Side-chain replacements in a minibinder against an Aquimarina DUF6985 protein

The target is a DUF6985 domain-containing protein from Aquimarina.

Target sequence: MNSINSRIVGTLEQDEEFDEWWYGGNLKVSVLKNEELPVTFTGFIPEKDLSFIKEADNALENLTKIDDHETITYLVHKSCIDFVNKIEEEYRDEFQEFLDIKSKTDIWNYVSFNEIHVERRIWSDKDIYVSIKCNCEWEEEHGLQIVFRQGKMVTRISGIDGHITEADAYGKDDSEDYLLNQYNKSYC

Starting binder sequence: MFLDKEEYRKTLRELVEAMLDAKDEEEKRAIFREFYPLFGNVASLPFEVKRLYKILKRRRERRR

Computed backbone of the complex, before any changes:
Amino acid sequence: MNSINSRIVGTLEQDEEFDEWWYGGNLKVSVLKNEELPVTFTGFIPEKDLSFIKEADNALENLTKIDDHETITYLVHKSCIDFVNKIEEEYRDEFQEFLDIKSKTDIWNYVSFNEIHVERRIWSDKDIYVSIKCNCEWEEEHGLQIVFRQGKMVTRISGIDGHITEADAYGKDDSEDYLLNQYNKSYC
Amino acid sequence: MFLDKEEYRKTLRELVEAMLDAKDEEEKRAIFREFYPLFGNVASLPFEVKRLYKILKRRRERRR
């Protein structure tokens, strides 16, 4: 059984079946009111990615410093409303509860948090992304993910769909990805 | 080579439904191995399979 060491979450143990999956300790996430969530490094092969652990540690440390609850709350609420507005009108009554939310902070009553994944985007920028995988009541089957490029700011909020950027999910260039553009203006 | 979000979700559901129909754990692993290349290196796939499997299993049990 192999292990690696993170400055942020301690020792991570390799999964017995999935070679690229590494389980670490918990991380307290200030932006989610100090929720403690287990951290997993995914898609990581040490001999193929010598800088992964250093970059992952930096991203996890950055995540703990994010304090913009209002922006993330707004984006999660907007994601819910956008989903409900796409439901055929004749079935939308089942989702009226979400349209009736008066305070956007109440959206969190409909969300539960599972775990944190740290992975490298293998196309385009090839940066480390940190995602918080969640359940949500408006989309049970696909859930919810909150994704932070390099842990510095949120760059995607969506149902879980196998992608960590909107650009990759829709087969588009990064220049068409609004939140990645905001990231580039701020940090590139 | 990379599935778009709609193809990803469809393929994931097909994988999990096939695993639920499997006779034993050995068959489940074989099914997973057969589907895995279709996803093109999705790092979080094991988590997503486990999550959806629990959801769909509960739904099947409620229909009985």
């Amino acid at each position: 059984m192999n292990s690696i060491n993170s400055r942020i979450v301690g020792t991570l143990e390799q999964d017995e079946e999935f070679d690229e999956w590494w389980y670490g300790g918990n991380l307290k996430v200030s932006v989610l009111k100090n929720e403690e969530l287990p951290v997993t490094f995914t898609g990581f092969i040490p001999e193929k990615d010598l800088s992964f652990i250093k970059e992952a540690d930096n991203a996890l440390e950055n995540l703990t410093k994010i304090d913009d609850h209002e922006t993330i709350t707004y984006l999660v609420h907007k994601s819910c409303i956008d989903f409900v507005n796409k439901i055929e009108e004749e079935y939308r009554d089942e989702f009226q509860e979400f349209l009736d939310i008066k305070s956007k902070t109440d959206i969190w009553n409909y969300v539960s948090f599972n775990e944190i994944h740290v992975e490298r985007r293998i196309w385009s920028d090839k940066d480390i992304y940190v995602s918080i995988k969640c359940n949500c009541e408006w989309e049970e089957e696909h859930g919810l993910q909150i994704v932070f490029r390099q842990g510095k700011m949120v760059t995607r909020i969506s149902g879980i769909d196998g992608h960590i950027t909107e650009a990759d999910a829709y087969g588009k260039d990064d220049s068409e990805d609004y939140l990645l553009n905001q990231y580039n203006k701020s940090y590139c | 080579m990379f599935l778009d979000k709609e193809e990803y979700r469809k393929t994931l559901r097909e994988l999990v439904e096939a695993m639920l129909d499997a006779k034993d754990e050995e068959e489940k692993r074989a099914i997973f191995r057969e589907f895995y290349p279709l996803f093109g290196n999705v790092a979080s796939l094991p988590f997503e399979v486990k999550r959806l499997y629990k959801i769909l299993k509960r739904r099947r049990e409620r229909r009985r």

All structures and binding outcomes described here are computed predictions, not measurements.

Trial 1 tests F47Y, in the binder's third helix, and the predicted verdict is an equivalent binder. F47 lies against target strand residues W21, N114, E115, H117 and K133. Tyrosine keeps most of this packing and hydrogen-bonds to N114, so the site appears to accept a hydroxyl without rewarding it. The starting design remains the best so far.

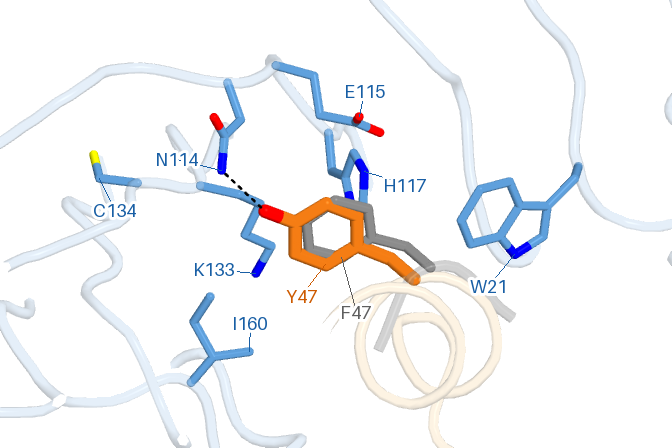
F47Y beside target W21, N114, E115, H117 and K133, with the old side chain gray, the new one orange and target residues blue. The close-ups each come from a single predicted structure, whose polar contacts are dashed; some don't hold up in repeat predictions, and the text doesn't count them.

Trial 2 makes K5A in the first helix, and predicted binding goes up. The lysine rests on target D161 and Y170 and hydrogen-bonds to Y170. Alanine loses that bond but touches both residues, and its backbone now bonds to that of target A169. Binder R9 also gains a salt bridge to target D161. A small side chain may let the two backbones settle together. K5A is carried forward.

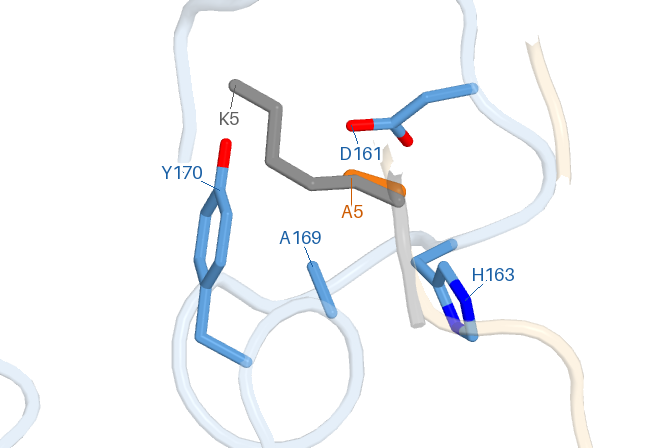
K5A beside target D161, H163, A169 and Y170.

Trial 3 combines R13K and R51H: predicted binding deteriorates sharply against the best design so far. In the first helix, K13 preserves the arginine's salt bridge to target E141. In the third, H51 retains hydrogen bonds to target N135 and the E140 backbone but loses the one to the E141 backbone. New packing elsewhere, including binder N41 on target I122, does not compensate. The shorter, mostly uncharged histidine is a plausible cause at this acidic loop, but neither replacement is tested alone. Both are dropped.

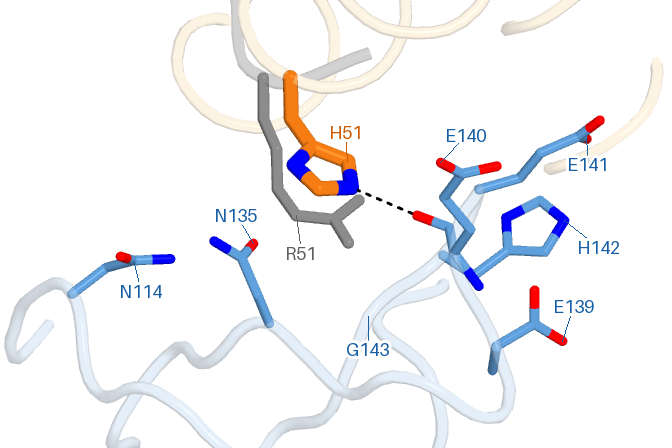
R51H beside target N135 and the loop from E139 to G143.

In trial 4, F2Y with I55V likely makes a tighter binder than the best design so far. F2, in the binder's N-terminal loop, touches target I122, W123 and H163. Tyrosine keeps H163, leaves the other two and hydrogen-bonds to the backbone of target D168. In the third helix, the smaller V55 sits against target E140 as isoleucine does. The new hydrogen bond could anchor the terminus, although the gain belongs to the pair. Both are carried forward.

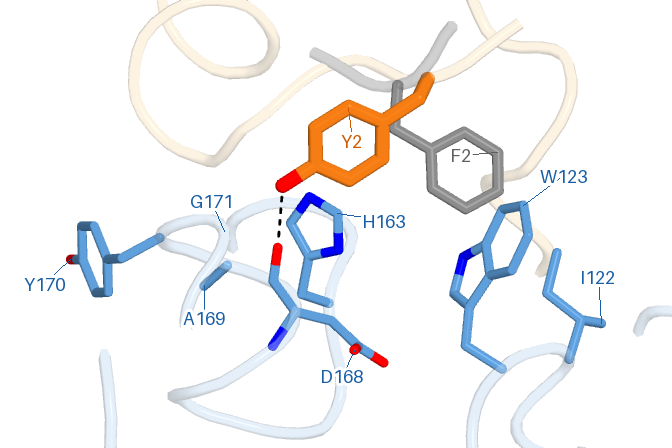
F2Y beside target I122, W123, H163 and D168 to G171.

Trial 5 returns to F47Y in this updated design, yielding a binder predicted to grip just as firmly. The ring retains all the phenylalanine's packing partners and adds the hydrogen bond to target N114. That bond may only repay the cost of taking the hydroxyl out of water. F47 stays.

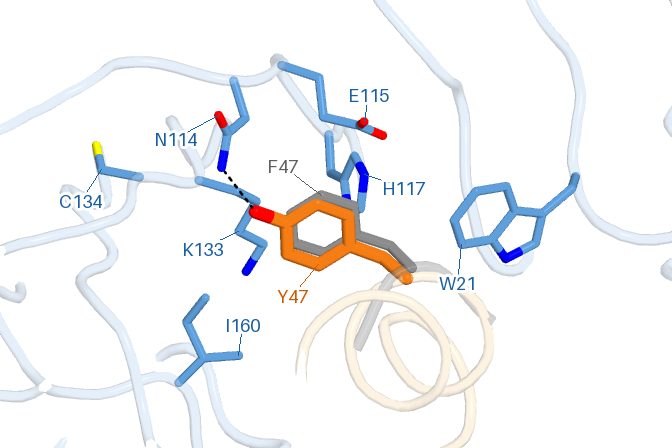
F47Y beside target W21, N114, E115, H117 and K133.

Trial 6 tests E48D, in the third helix, and the predicted verdict is an improved binder. Aspartate keeps the negative charge on a shorter side chain and, like glutamate, rests on target I160. Elsewhere, binder S44 loses a hydrogen bond to target H117. These contacts do not explain the gain. E48D is carried forward.

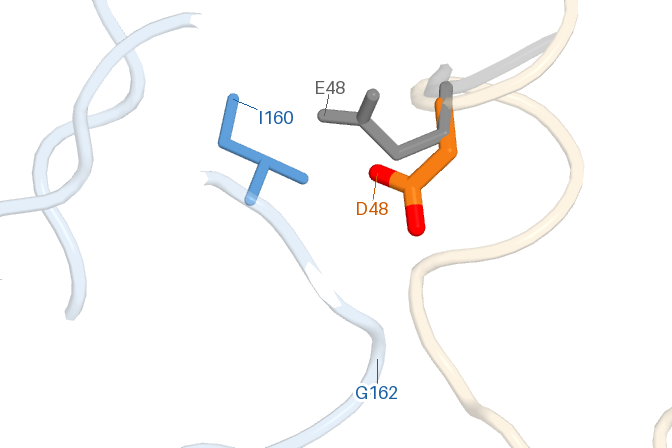
E48D beside target I160 and G162.

Trial 7 makes R9L and F47Y together, and predicted binding falls steeply. R9, in the first helix, lies against target H142 and forms a salt bridge with target D161, which leucine cannot make. F47 occupies its usual site beside target W21. The variant cannot be placed reliably on the target, so there are no new contacts to interpret and neither replacement can be singled out. Both are dropped.

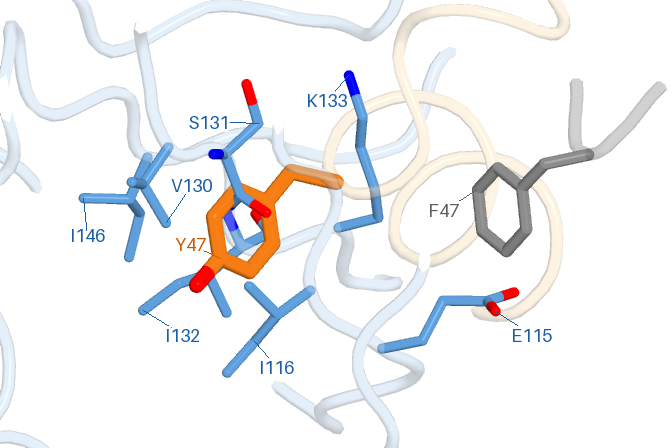
F47Y with the variant overlaid on the earlier design's pose, shown with target E115, I116, V130 to K133 and I146.

Trial 8 introduces D4N: predicted binding holds steady against the best design so far. This N-terminal loop position only grazes target H163 and A169, whether it carries an acid or an amide. With so little contact, its charge probably matters little. D4 is retained.

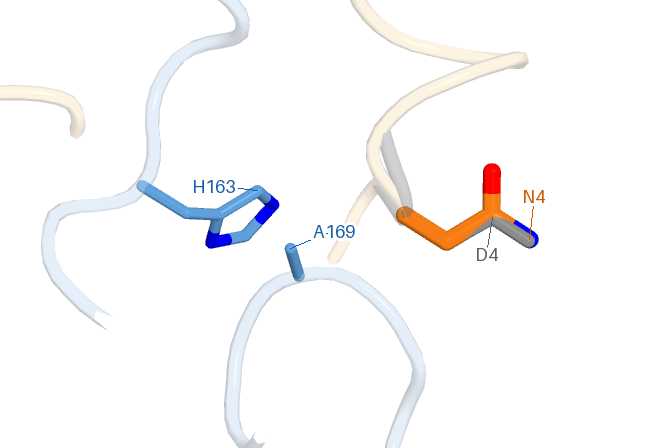
D4N beside target H163 and A169.

In trial 9, R9L with M19Q likely leaves the binder neither tighter nor looser. L9 gives up the salt bridge but lies against both target H142 and D161, so nonpolar contact may stand in for the charge pair. Position 19, also in the first helix, has no consistent contact with the target as methionine or glutamine. Neither replacement is kept.

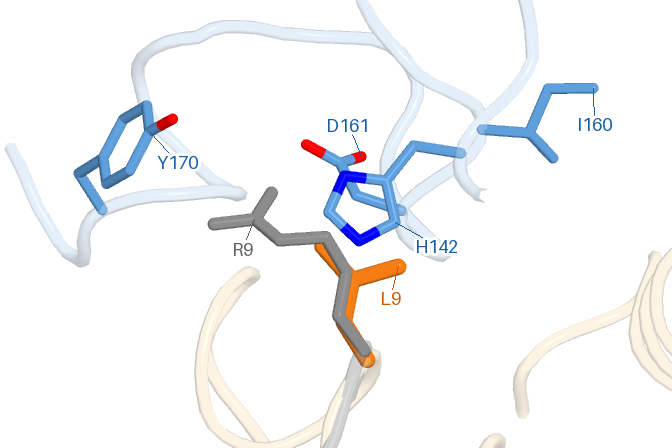
R9L beside target H142, I160, D161 and Y170.

Trial 10 pairs F47Y with L52R, yielding a binder predicted to hold the target as firmly as the best design so far. Y47 again hydrogen-bonds to target N114. L52, in the third helix, simply touches target E141, whereas arginine adds a salt bridge to it and a hydrogen bond to its backbone. Binder L56 gains packing on E141 while binder R13 loses it. Because R13 and R59 already pair with this glutamate in the best design so far, another positive charge may be redundant. The pair is set aside.

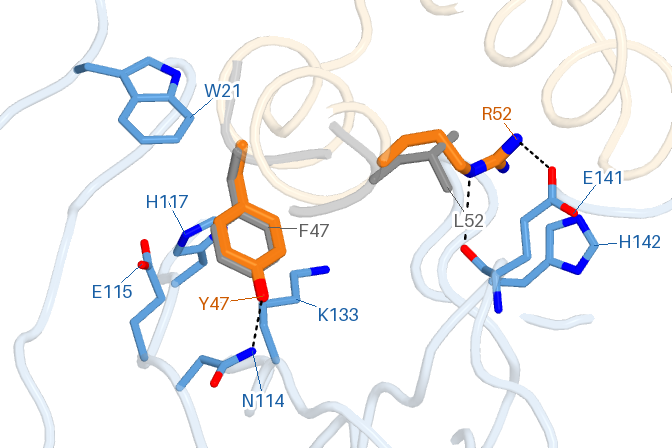
F47Y and L52R beside target W21, N114, E115, H117, K133, E141 and H142.

Trial 11 tests D4N with F47Y, and the predicted verdict is a comparable binder. N4 remains at the fringe of target H163 and A169, and Y47 preserves the ring's packing while bonding to target N114. Each behaves as it does separately, and neither is kept.

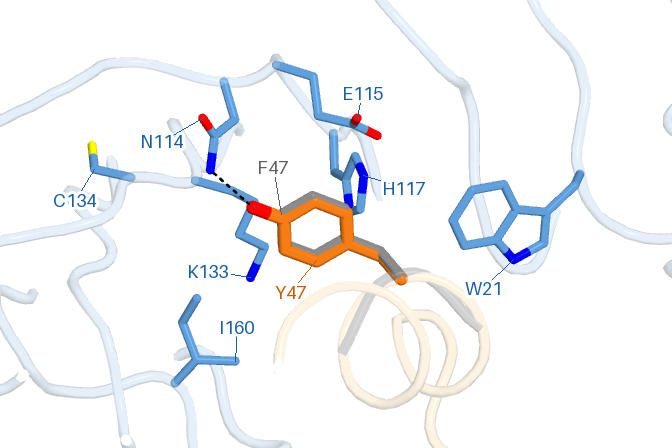
F47Y beside target W21, N114, E115, H117 and K133.

Trial 12 makes F47Y alone, now in the design carrying D48, and predicted binding stays put. The ring keeps its partners and again adds the bond to target N114. This suggests that aromatic packing matters more than the hydroxyl, and shows that F47Y alone does not account for trial 7. F47 stays.

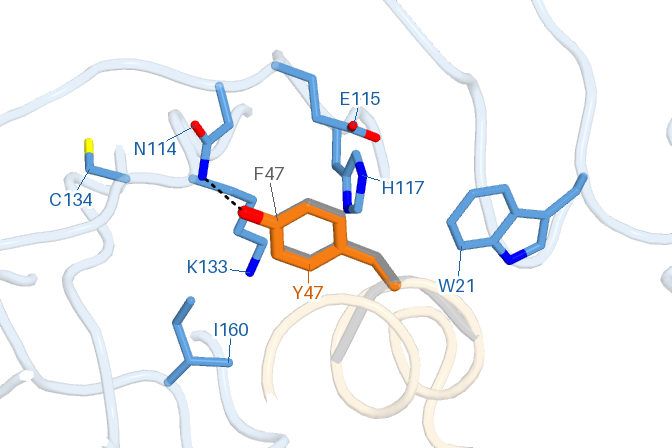
F47Y among target W21, N114, E115, H117 and K133.

Trial 13 isolates R9L: predicted binding is level with the best design so far. Leucine again trades the salt bridge to target D161 for packing on it, while keeping contact with target H142. The salt bridge therefore appears dispensable. Both replacements of trial 7 are tolerated singly, and the contacts do not reveal why they fare so poorly together. R9 is retained.

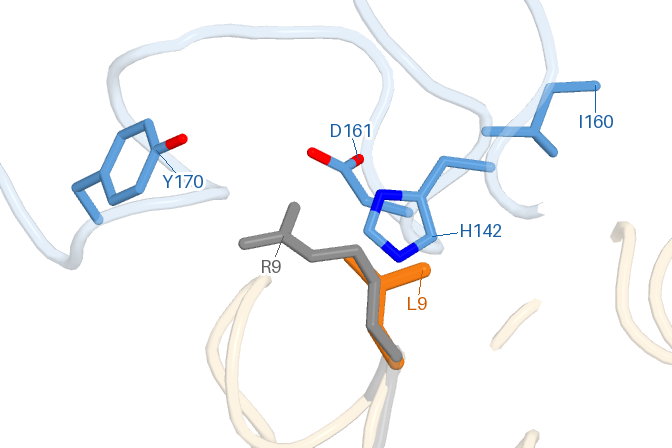
R9L beside target H142, I160, D161 and Y170.

In trial 14, Y8K likely makes a looser binder than the best design so far. Y8, in the first helix, lies over target D161 and G162. Lysine keeps these contacts, reaches target H163 and hydrogen-bonds to the G162 backbone, while binder Y2 loses its packing on H163. A flat ring may cover the exposed backbone at glycine better than a flexible, charged chain, which may also disturb Y2. Y8 stays.

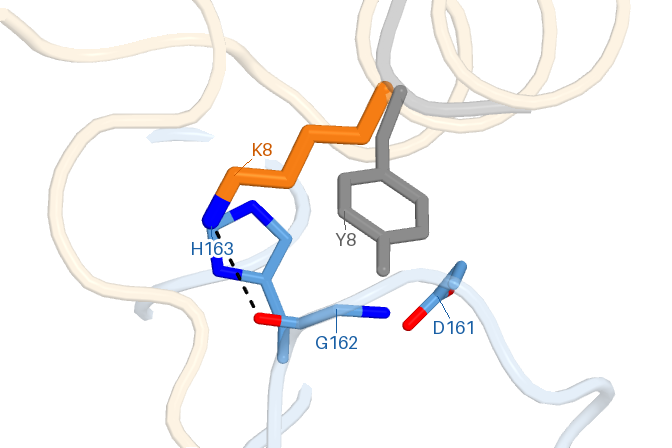
Y8K beside target D161, G162 and H163.

Trial 15 joins D4N and R9L, yielding a binder whose predicted grip is essentially unchanged. N4 still only brushes target H163 and A169, and L9 rests on target H142 and D161 without the salt bridge. This agrees with the tolerance seen for each alone. Neither is carried forward.

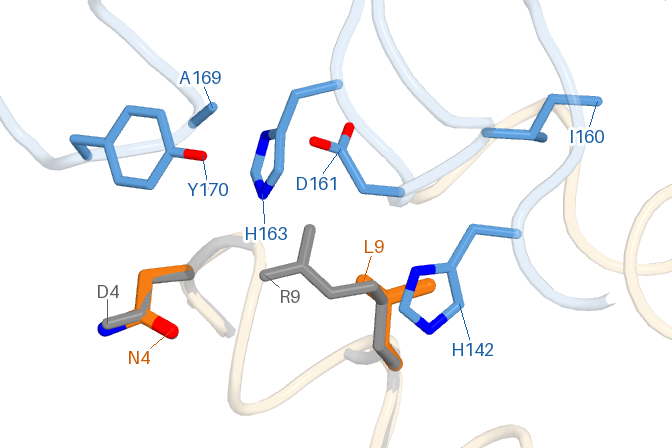
R9L and D4N beside target H142, I160, D161, H163, A169 and Y170.

Trial 16 tests R59Q, late in the third helix, and the predicted verdict is an equivalent binder. Salt bridges to target E140 and E141 give way to a hydrogen bond to E140. Charge pairs near the edge of an interface compete with water, which may explain why a neutral polar residue serves as well. R59 is retained.

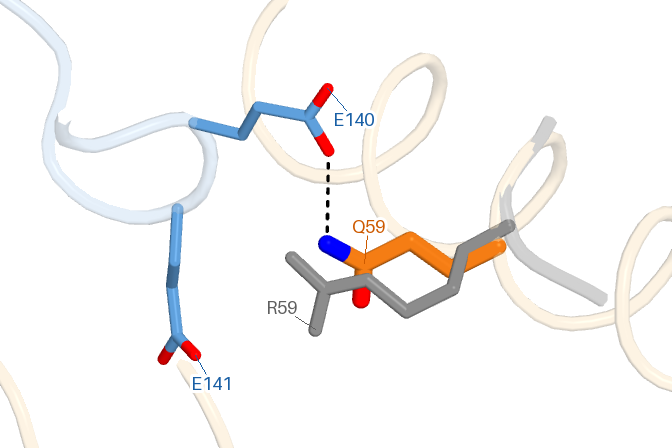
R59Q beside target E140 and E141.

The best design overall is that of trial 6, carrying F2Y, K5A, E48D and I55V. It has a confidently modelled interface and is predicted to bind far better than the starting design.

Final binder sequence: MYLDAEEYRKTLRELVEAMLDAKDEEEKRAIFREFYPLFGNVASLPFDVKRLYKVLKRRRERRR

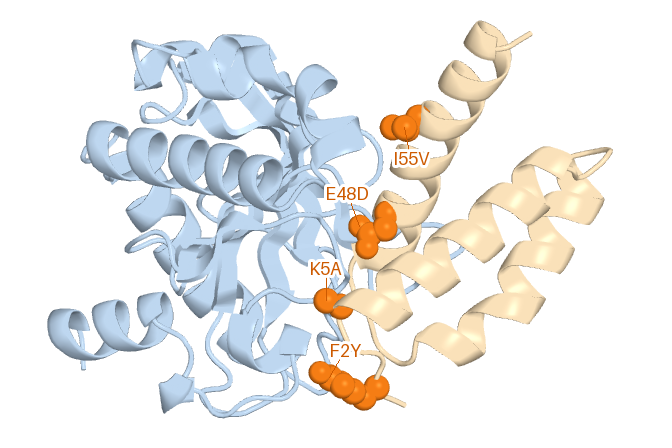
The final complex, with the target pale blue, the binder pale orange and side chains that differ from the start as orange spheres.

The predictions favor a binder that engages three neighboring surfaces. On the target strands around W21, N114, H117 and K133, they favor an aromatic ring at binder position 47, with phenylalanine and tyrosine about equal. Binder F32, A43 and P46 extend this contact to target F18 and T42, though they are never varied.

Along target I160 to G171, the predictions favor a close fit to the backbone: a small alanine at binder position 5, tyrosine rather than lysine at 8, and aspartate rather than glutamate at 48. Tyrosine at 2 reaches the target backbone, but its benefit is seen only together with valine at 55.

At the acidic target loop containing E140 and E141, the predictions favor keeping arginine at binder positions 51 and 13, with R51 bonding to target N135 and the loop backbone. Extra charge at 52 brings no evident gain, and 59 accepts glutamine. Elsewhere, position 9 accepts leucine, while 4 and 19 contribute little contact. The replacements to avoid, as modelled, are Y8K, R13K with R51H, and R9L with F47Y, the last a reminder that separately tolerated replacements need not be tolerated together.